User: The target is a DUF4406 domain-containing protein from Bacteroidales.

Target sequence: MKVYISGPITGMPYEEVEKAFNDAEIRLQEQSHEVVNPLNNGLPRESTWNEHMRADLKLLLDCDAIYLLKGYQNSKGAMIEYDLARILHFDIIEQLK

Starting minibinder: MSEAERRREAMIREAKVGMKADLELLDELFREHGYGDEEAVRIEAAFLRDVTDALERADGDIERFRREHRALRERAARLIASQ

Co-folded model of the target and the binder:
């Protein structure tokens, strides 16, 4: 499956965000999934939340599944992605506690 | 999987392709009309929500969905161009 990683970014130390998304990517690749990691969407790190969100919505629409990192419920961007994925019948995978 | 479920899944696949193309169109219009990223995100998120609502309302009626989806795309484009 092609799996999009979704989770909180805004307001968190970048090193913690990078670790969470990259660790998830490695695990999903070990399960033979194709992975879309939005931290690698081609935009500079200094790009705004809005710039990232617009690029990431297009990436999401190409995917079959969404992988929800812990804390996604508290992220505006992740909740937008989750709501779309649910209605569009994505496979929904939640990170284990 | 029933025939109805296959039709619904095919309709969802079509909607995903169309919605991605719609975002590409809207991005071009935002650029042409000088929108900032914050307003563009709000319009795109609302647009995608409207399309997914139409998908659910159609409840497997592909022709109804196609009509409503086209109308939503045209309305969004007109709104952006009028600013």
């Amino acid at each position: 499956m092609k799996v999009y990683i979704s989770g909180p970014i805004t307001g968190m130390p970048y090193e913690e965000v990078e670790k969470a998304f990259n660790d998830a990517e490695i695990r999903l690749q070990e399960q033979s999934h194709e992975v879309v990691n939005p931290l690698n969407n081609g935009l500079p790190r200094e790009s705004t939340w809005n710039e990232h969100m617009r690029a990431d919505l297009k990436l999401l629409l190409d995917c079959d599944a969404i992988y929800l990192l812990k804390g996604y419920q508290n992220s505006k961007g992740a909740m937008i992605e989750y709501d779309l994925a649910r209605i569009l019948h994505f496979d929904i995978i939640e990170q284990l506690k | 999987m029933s025939e109805a479920e296959r039709r619904r899944e095919a309709m969802i696949r079509e909607a995903k392709v169309g919605m991605k193309a719609d975002l590409e169109l809207l991005d071009e219009l935002f650029r042409e009309h000088g929108y900032g990223d914050e307003e563009a995100v709000r319009i795109e998120a609302a647009f995608l929500r409207d399309v997914t609502d139409a998908l659910e309302r159609a409840d497997g009626d592909i022709e109804r969905f196609r009509r409503e989806h086209r109308a939503l795309r045209e309305r969004a484009a007109r709104l952006i161009a009028s600013q």

Every structure and effect on binding here comes from computation rather than experiment.

The first variant is K16→I + D27→W. Binder K16 hydrogen-bonds to the target's C63 backbone and touches L88 and F90, while binder D27 salt-bridges to target R54 and K58. Is binding up, down or flat?

Advisor: Predicted binding is far down, so the starting design remains the reference. No reliable bound arrangement emerges. Losing those polar links may be responsible, but the substitutions cannot be judged separately.

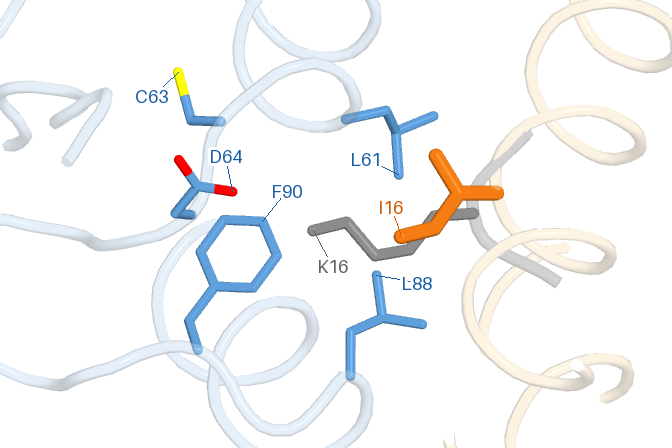
K16→I, with the old side chain gray, the new one orange, and target L61, C63, D64, L88 and F90 blue. In every panel, a dashed line is a polar contact in that particular model; the text counts only contacts that most of the models share.

User: Binder A77, in helix 3, has no steady target contact. Does A77→L strengthen or weaken the complex?

Advisor: Neither, as modelled, so the reference stays. Leucine also makes no lasting contact, which probably explains it.

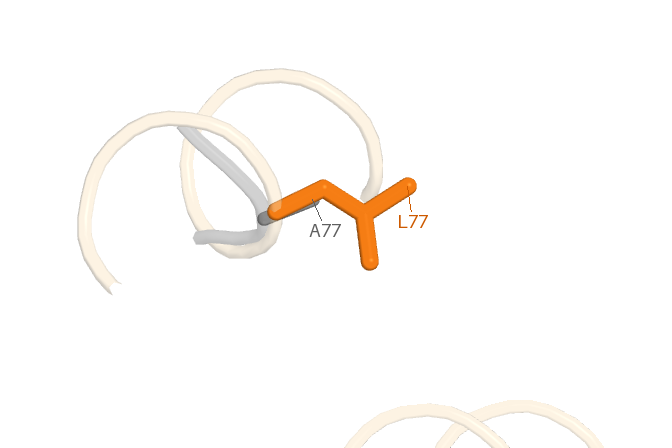
A77→L, with no target residue close enough to draw.

User: Binder K16 meets target C63, L88 and F90, and binder E44 salt-bridges to target R54. Would K16→F + E44→Y leave binding unaffected?

Advisor: No, predicted binding drops sharply, and the new contacts are uncertain. Aromatic rings plausibly cannot replace the polar links of these charged side chains.

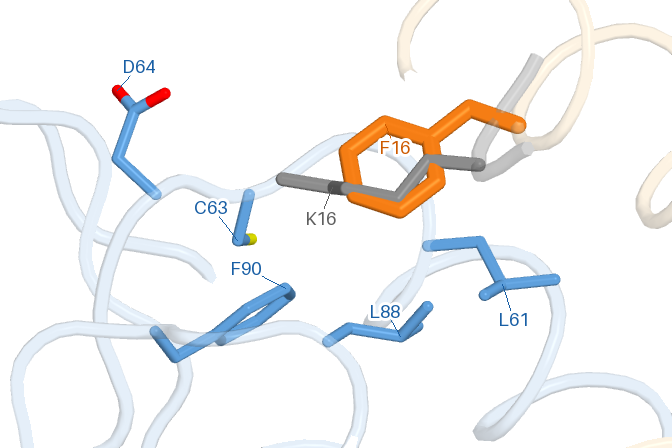
K16→F beside target L61, C63, D64, L88 and F90.

User: K16→M + D37→Y changes that lysine and binder D37, which salt-bridges to target R54 but lies against like-charged E51. Keep it or drop it?

Advisor: Drop it; predicted binding suffers greatly. Methionine touches target L61, L88 and F90, and tyrosine touches E51 and R54. That packing apparently cannot make up for the lost backbone hydrogen bond and salt bridge.

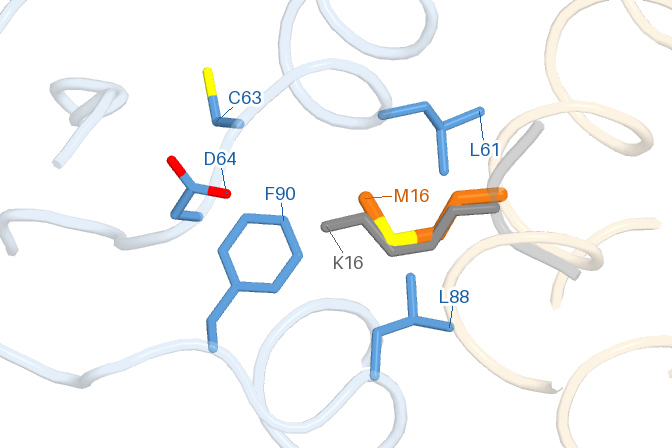
K16→M beside target L61, C63, D64, L88 and F90.

User: Binder F30 grazes target R54, and binder L55 grazes target I87 and L88. Is binding better with F30→Y + L55→K?

Advisor: No, it is predicted to be much worse, with no dependable placement of the binder. A charge beside hydrophobic residues may be costly, though tyrosine could contribute.

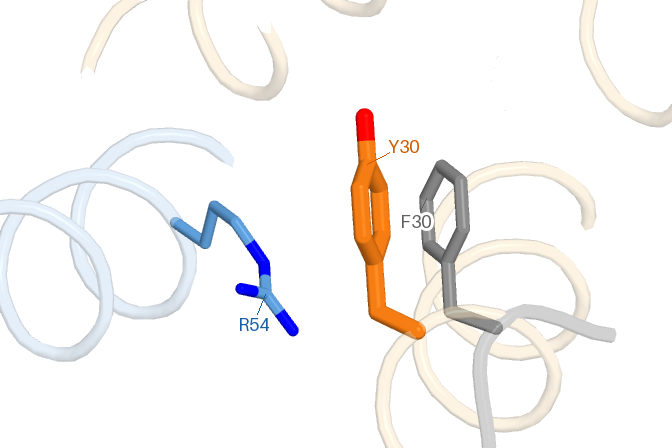
F30→Y beside target R54.

User: L55→W alone changes that leucine near target I87 and L88. Up, down or flat?

Advisor: Far down, by prediction. Tryptophan only brushes target I87, binder E9 loses its hydrogen bond to target H89, and binder I12 leaves target L88. The larger ring may displace the neighboring helix.

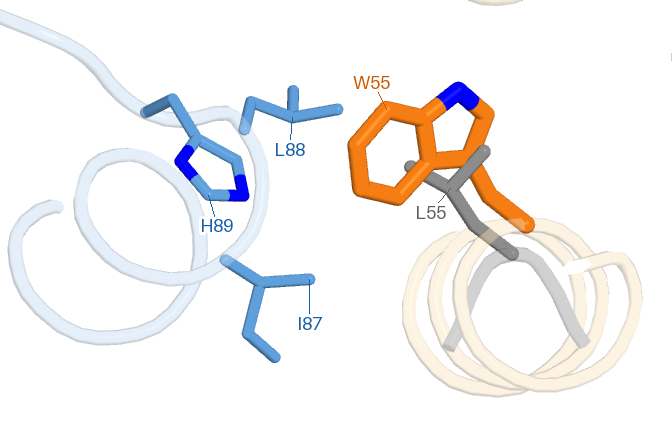
L55→W beside target I87, L88 and H89.

User: Binder E56, in helix 2, rests against target I87. Does E56→Y strengthen or weaken the complex?

Advisor: It greatly weakens the modelled complex. Tyrosine finds no steady contact, binder E9 loses its bond to target H89, and binder K20 leaves target L61. Perhaps a rigid ring fits here less well than a flexible chain.

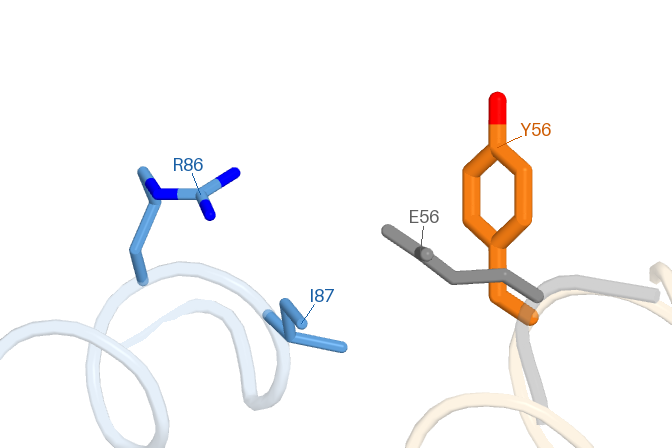
E56→Y beside target R86 and I87.

User: In helix 1, binder E9 hydrogen-bonds to target H89, and binder D27 pairs with target R54 and K58. Is it true that E9→N + D27→L leaves binding unaffected?

Advisor: No, computed binding falls steeply, with no trustworthy bound structure. Leucine cannot balance those positive target residues, a plausible cause that this pair does not isolate.

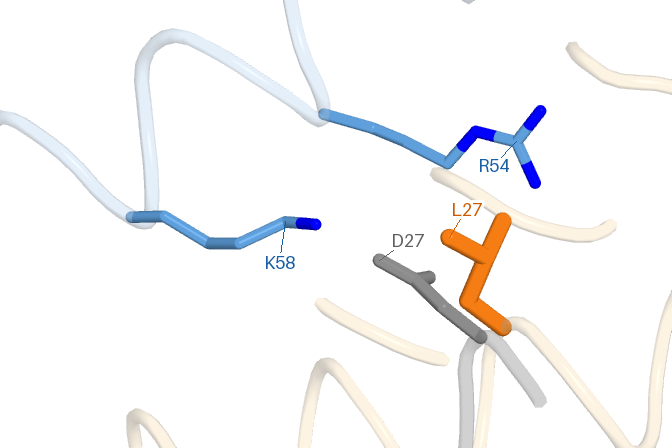
D27→L beside target R54 and K58.

User: In helix 2, binder V41 touches target N50, M53 and R54, and binder E44 salt-bridges to that arginine. Would you keep V41→L + E44→Q?

Advisor: Keep it; predicted binding improves, making this the reference. Leucine additionally reaches target W49, and glutamine hydrogen-bonds to R54. Binder L23 gains target L61, while binder L48 loses target L57 and L84. Leucine's longer hydrophobic reach may help, though either substitution could be responsible.

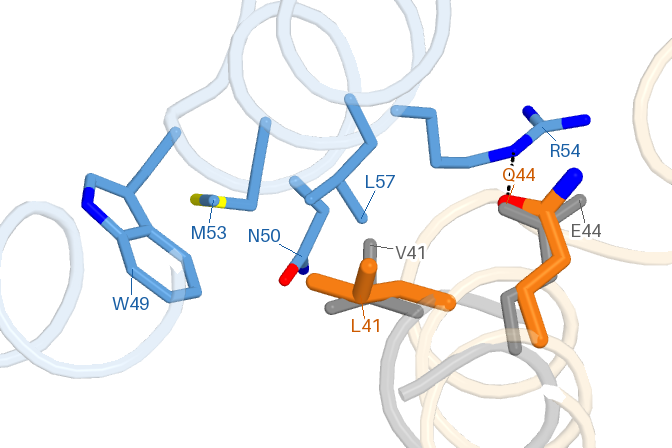
V41→L + E44→Q beside target W49, N50, M53, R54 and L57.

User: Binder I12 lies against target L88 and H89, and binder L23 against target L57, K58 and L61. Does I12→G + L23→K bind better?

Advisor: No, far worse in the prediction, which cannot place the binder reliably. Glycine removes a packing side chain and can loosen helices, while lysine brings positive charge toward target K58. Either could hurt.

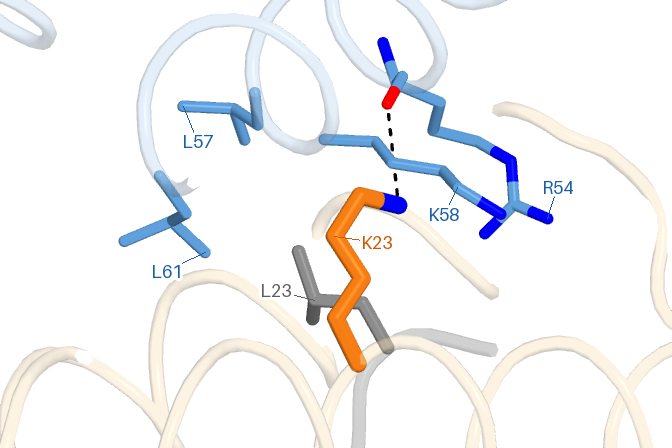
L23→K beside target R54, L57, K58 and L61.

User: E56→R reverses the charge of the binder residue touching target I87. Up, down or flat?

Advisor: Flat, as computed, so the reference stands. Arginine only skims I87, suggesting that negative charge is unnecessary here.

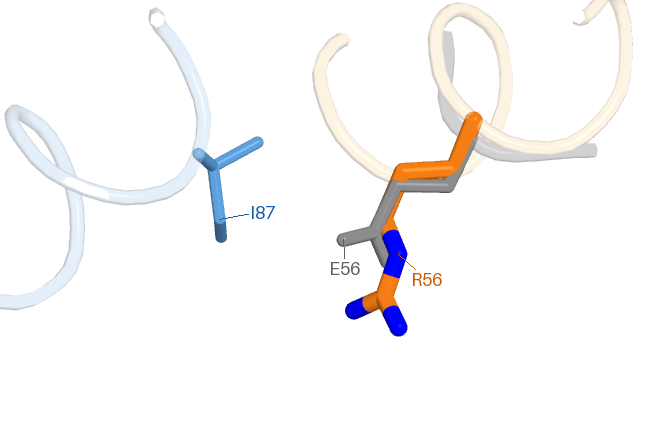
E56→R beside target I87.

User: E56→R + A77→L combines that position by target I87 with the one lacking contacts. Does it strengthen or weaken the complex?

Advisor: Neither is predicted, and the pair is not carried forward. Arginine grazes target I87 and leucine stays clear. Binder D37 gains a hydrogen bond to target T48, while binder Q44 trades its bond to target R54 for packing, changes that may cancel.

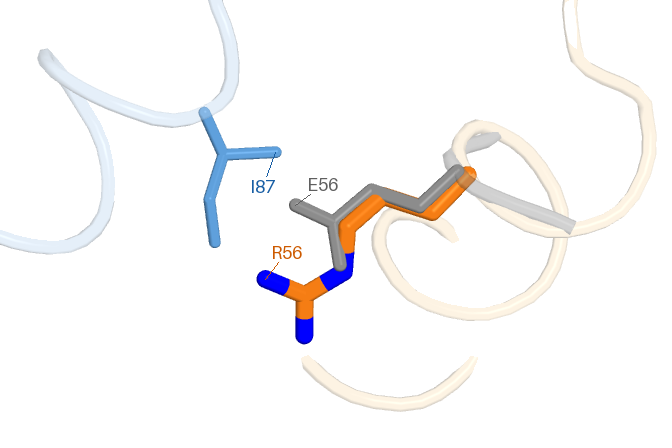
E56→R in the paired variant, beside target I87.

User: Binder E9 bonds to target H89, and binder L23 contacts target L57, K58 and L61. Would E9→S + L23→D leave binding unaffected?

Advisor: No, expected binding drops heavily. Serine makes no steady contact, and aspartate retains only target K58. Losing hydrophobic cover over the target's leucines is a likely cost.

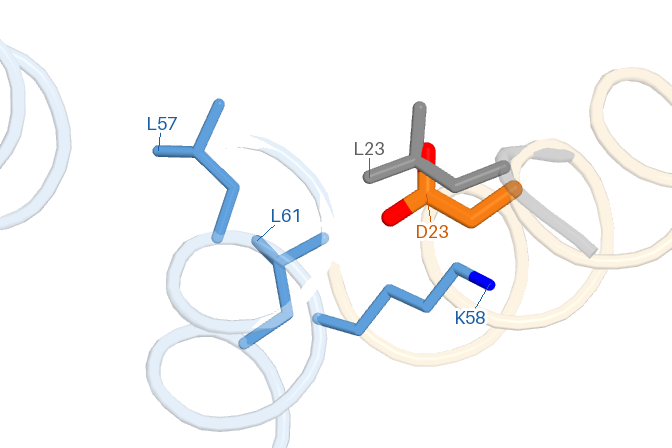
L23→D beside target L57, K58 and L61.

User: Binder I12 touches target L88 and H89, and binder D27 bridges target R54 and K58. Keep or drop I12→R + D27→E?

Advisor: Drop it; modelled binding suffers badly. Arginine hydrogen-bonds to target H89 but loses L88, and glutamate pairs only with R54. Binder K16 shifts from target L88 toward L61 and D64, binder E9 loses its bond to target H89, and binder D37 swaps its salt bridge for a bond to target T48. The new polar links seem a poor exchange for the original fit.

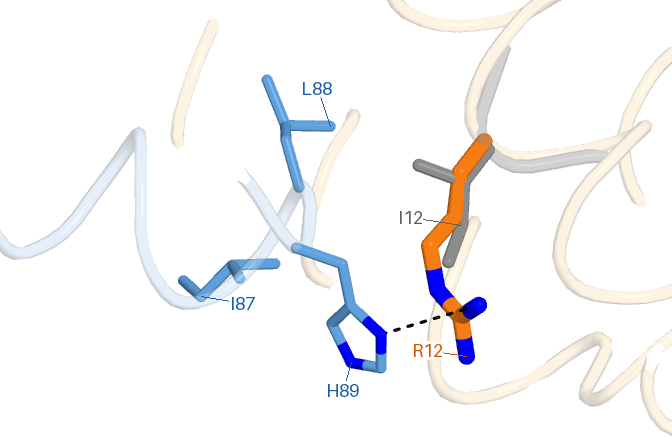
I12→R beside target I87, L88 and H89.

User: Binder A45, in helix 2, has no steady target contact. Is binding better with A45→L?

Advisor: Yes, it is predicted to be better, and this becomes the reference. Leucine reaches target I80, and binder L48 regains target L57. Binder D37 gains a hydrogen bond to target T48, while binder Q44 loses its own to target R54. The larger side chain probably fills hydrophobic space that alanine leaves open.

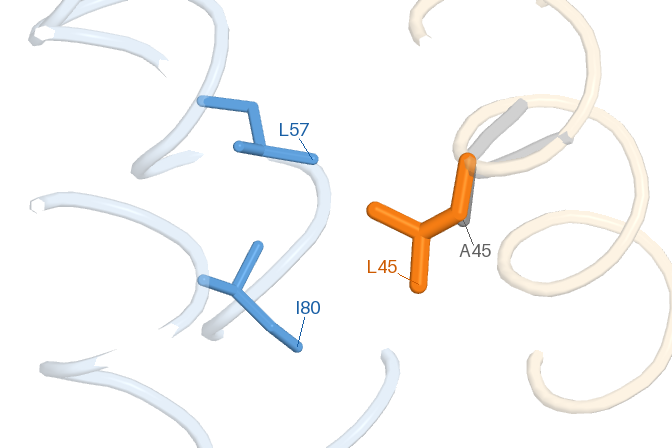
A45→L beside target L57 and I80.

User: Binder L41 nestles against target W49, N50, M53 and R54. Up, down or flat after L41→Q?

Advisor: Down, by prediction. Glutamine keeps only target N50 and M53. Binder K16 moves from target L88 to L61 and binder Q44 meets target R54, while binder M19 and L48 lose target L61 and L57, respectively. This site appears to prefer a nonpolar side chain.

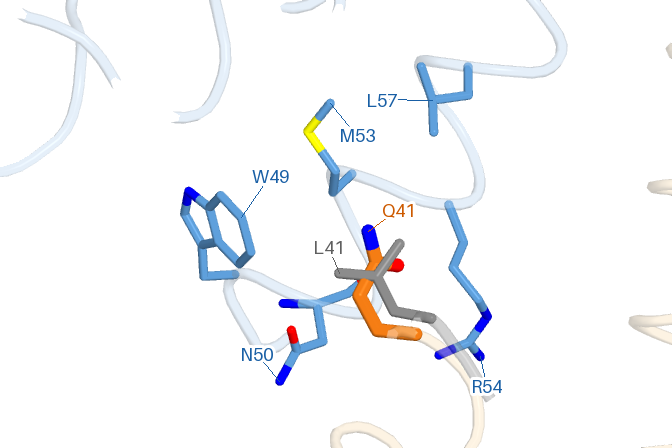
L41→Q beside target W49, N50, M53, R54 and L57.

User: Binder E9 touches and hydrogen-bonds to target H89. Does E9→A strengthen or weaken the complex?

Advisor: Neither, as modelled, so the reference stays. Alanine loses the contact, which therefore seems dispensable. That points toward D27→L and L23→D as the damaging partners of the earlier E9 substitutions, without proving it.

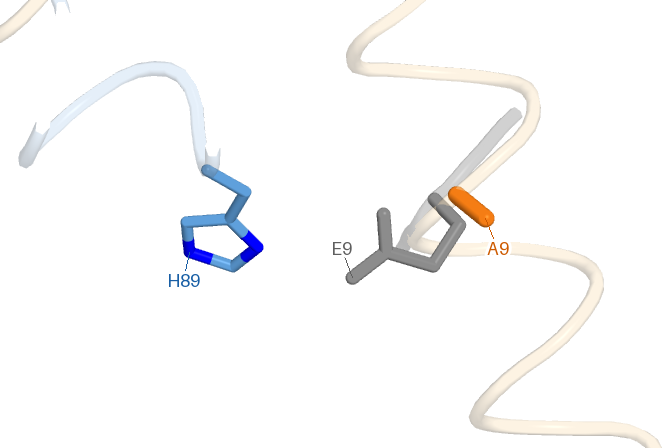
E9→A beside target H89.

User: Which design is best overall?

Advisor: The one carrying V41→L + E44→Q + A45→L. It is predicted to bind far better than the start, with a confidently modelled interface.

Final sequence: MSEAERRREAMIREAKVGMKADLELLDELFREHGYGDEEALRIQLAFLRDVTDALERADGDIERFRREHRALRERAARLIASQ

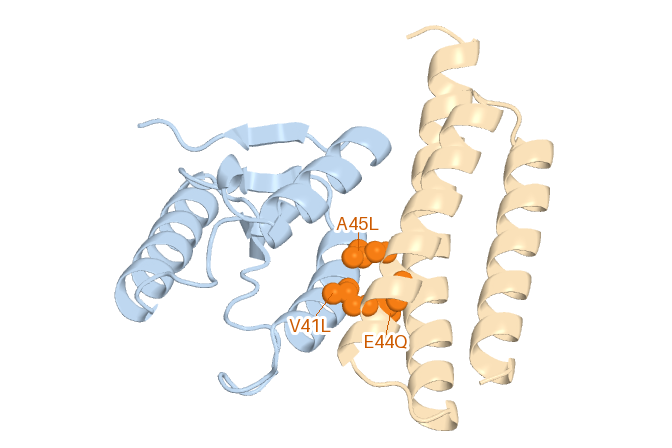
The final complex, with the target pale blue, the binder pale orange and the substituted side chains as orange spheres.

User: What does this target want from a binder?

Advisor: The predictions favor hydrophobic packing bordered by polar links. On binder helix 2, they favor leucine at 41, against target W49 and M53, and at 45, against target I80. Single substitutions support both.

On helix 1, they favor keeping I12 against target L88, L23 against target L57 and L61, K16 at the target's C63 backbone, and D27 between target R54 and K58. That evidence is less direct, because it comes from paired substitutions.

Binder positions 9, 56 and 77 tolerate alanine, arginine and leucine, respectively, without predicted gain. The predictions disfavor bulky aromatics at 55 and 56, polar replacements at the hydrophobic contacts, and trading the charges at 16 and 27 for nonpolar bulk.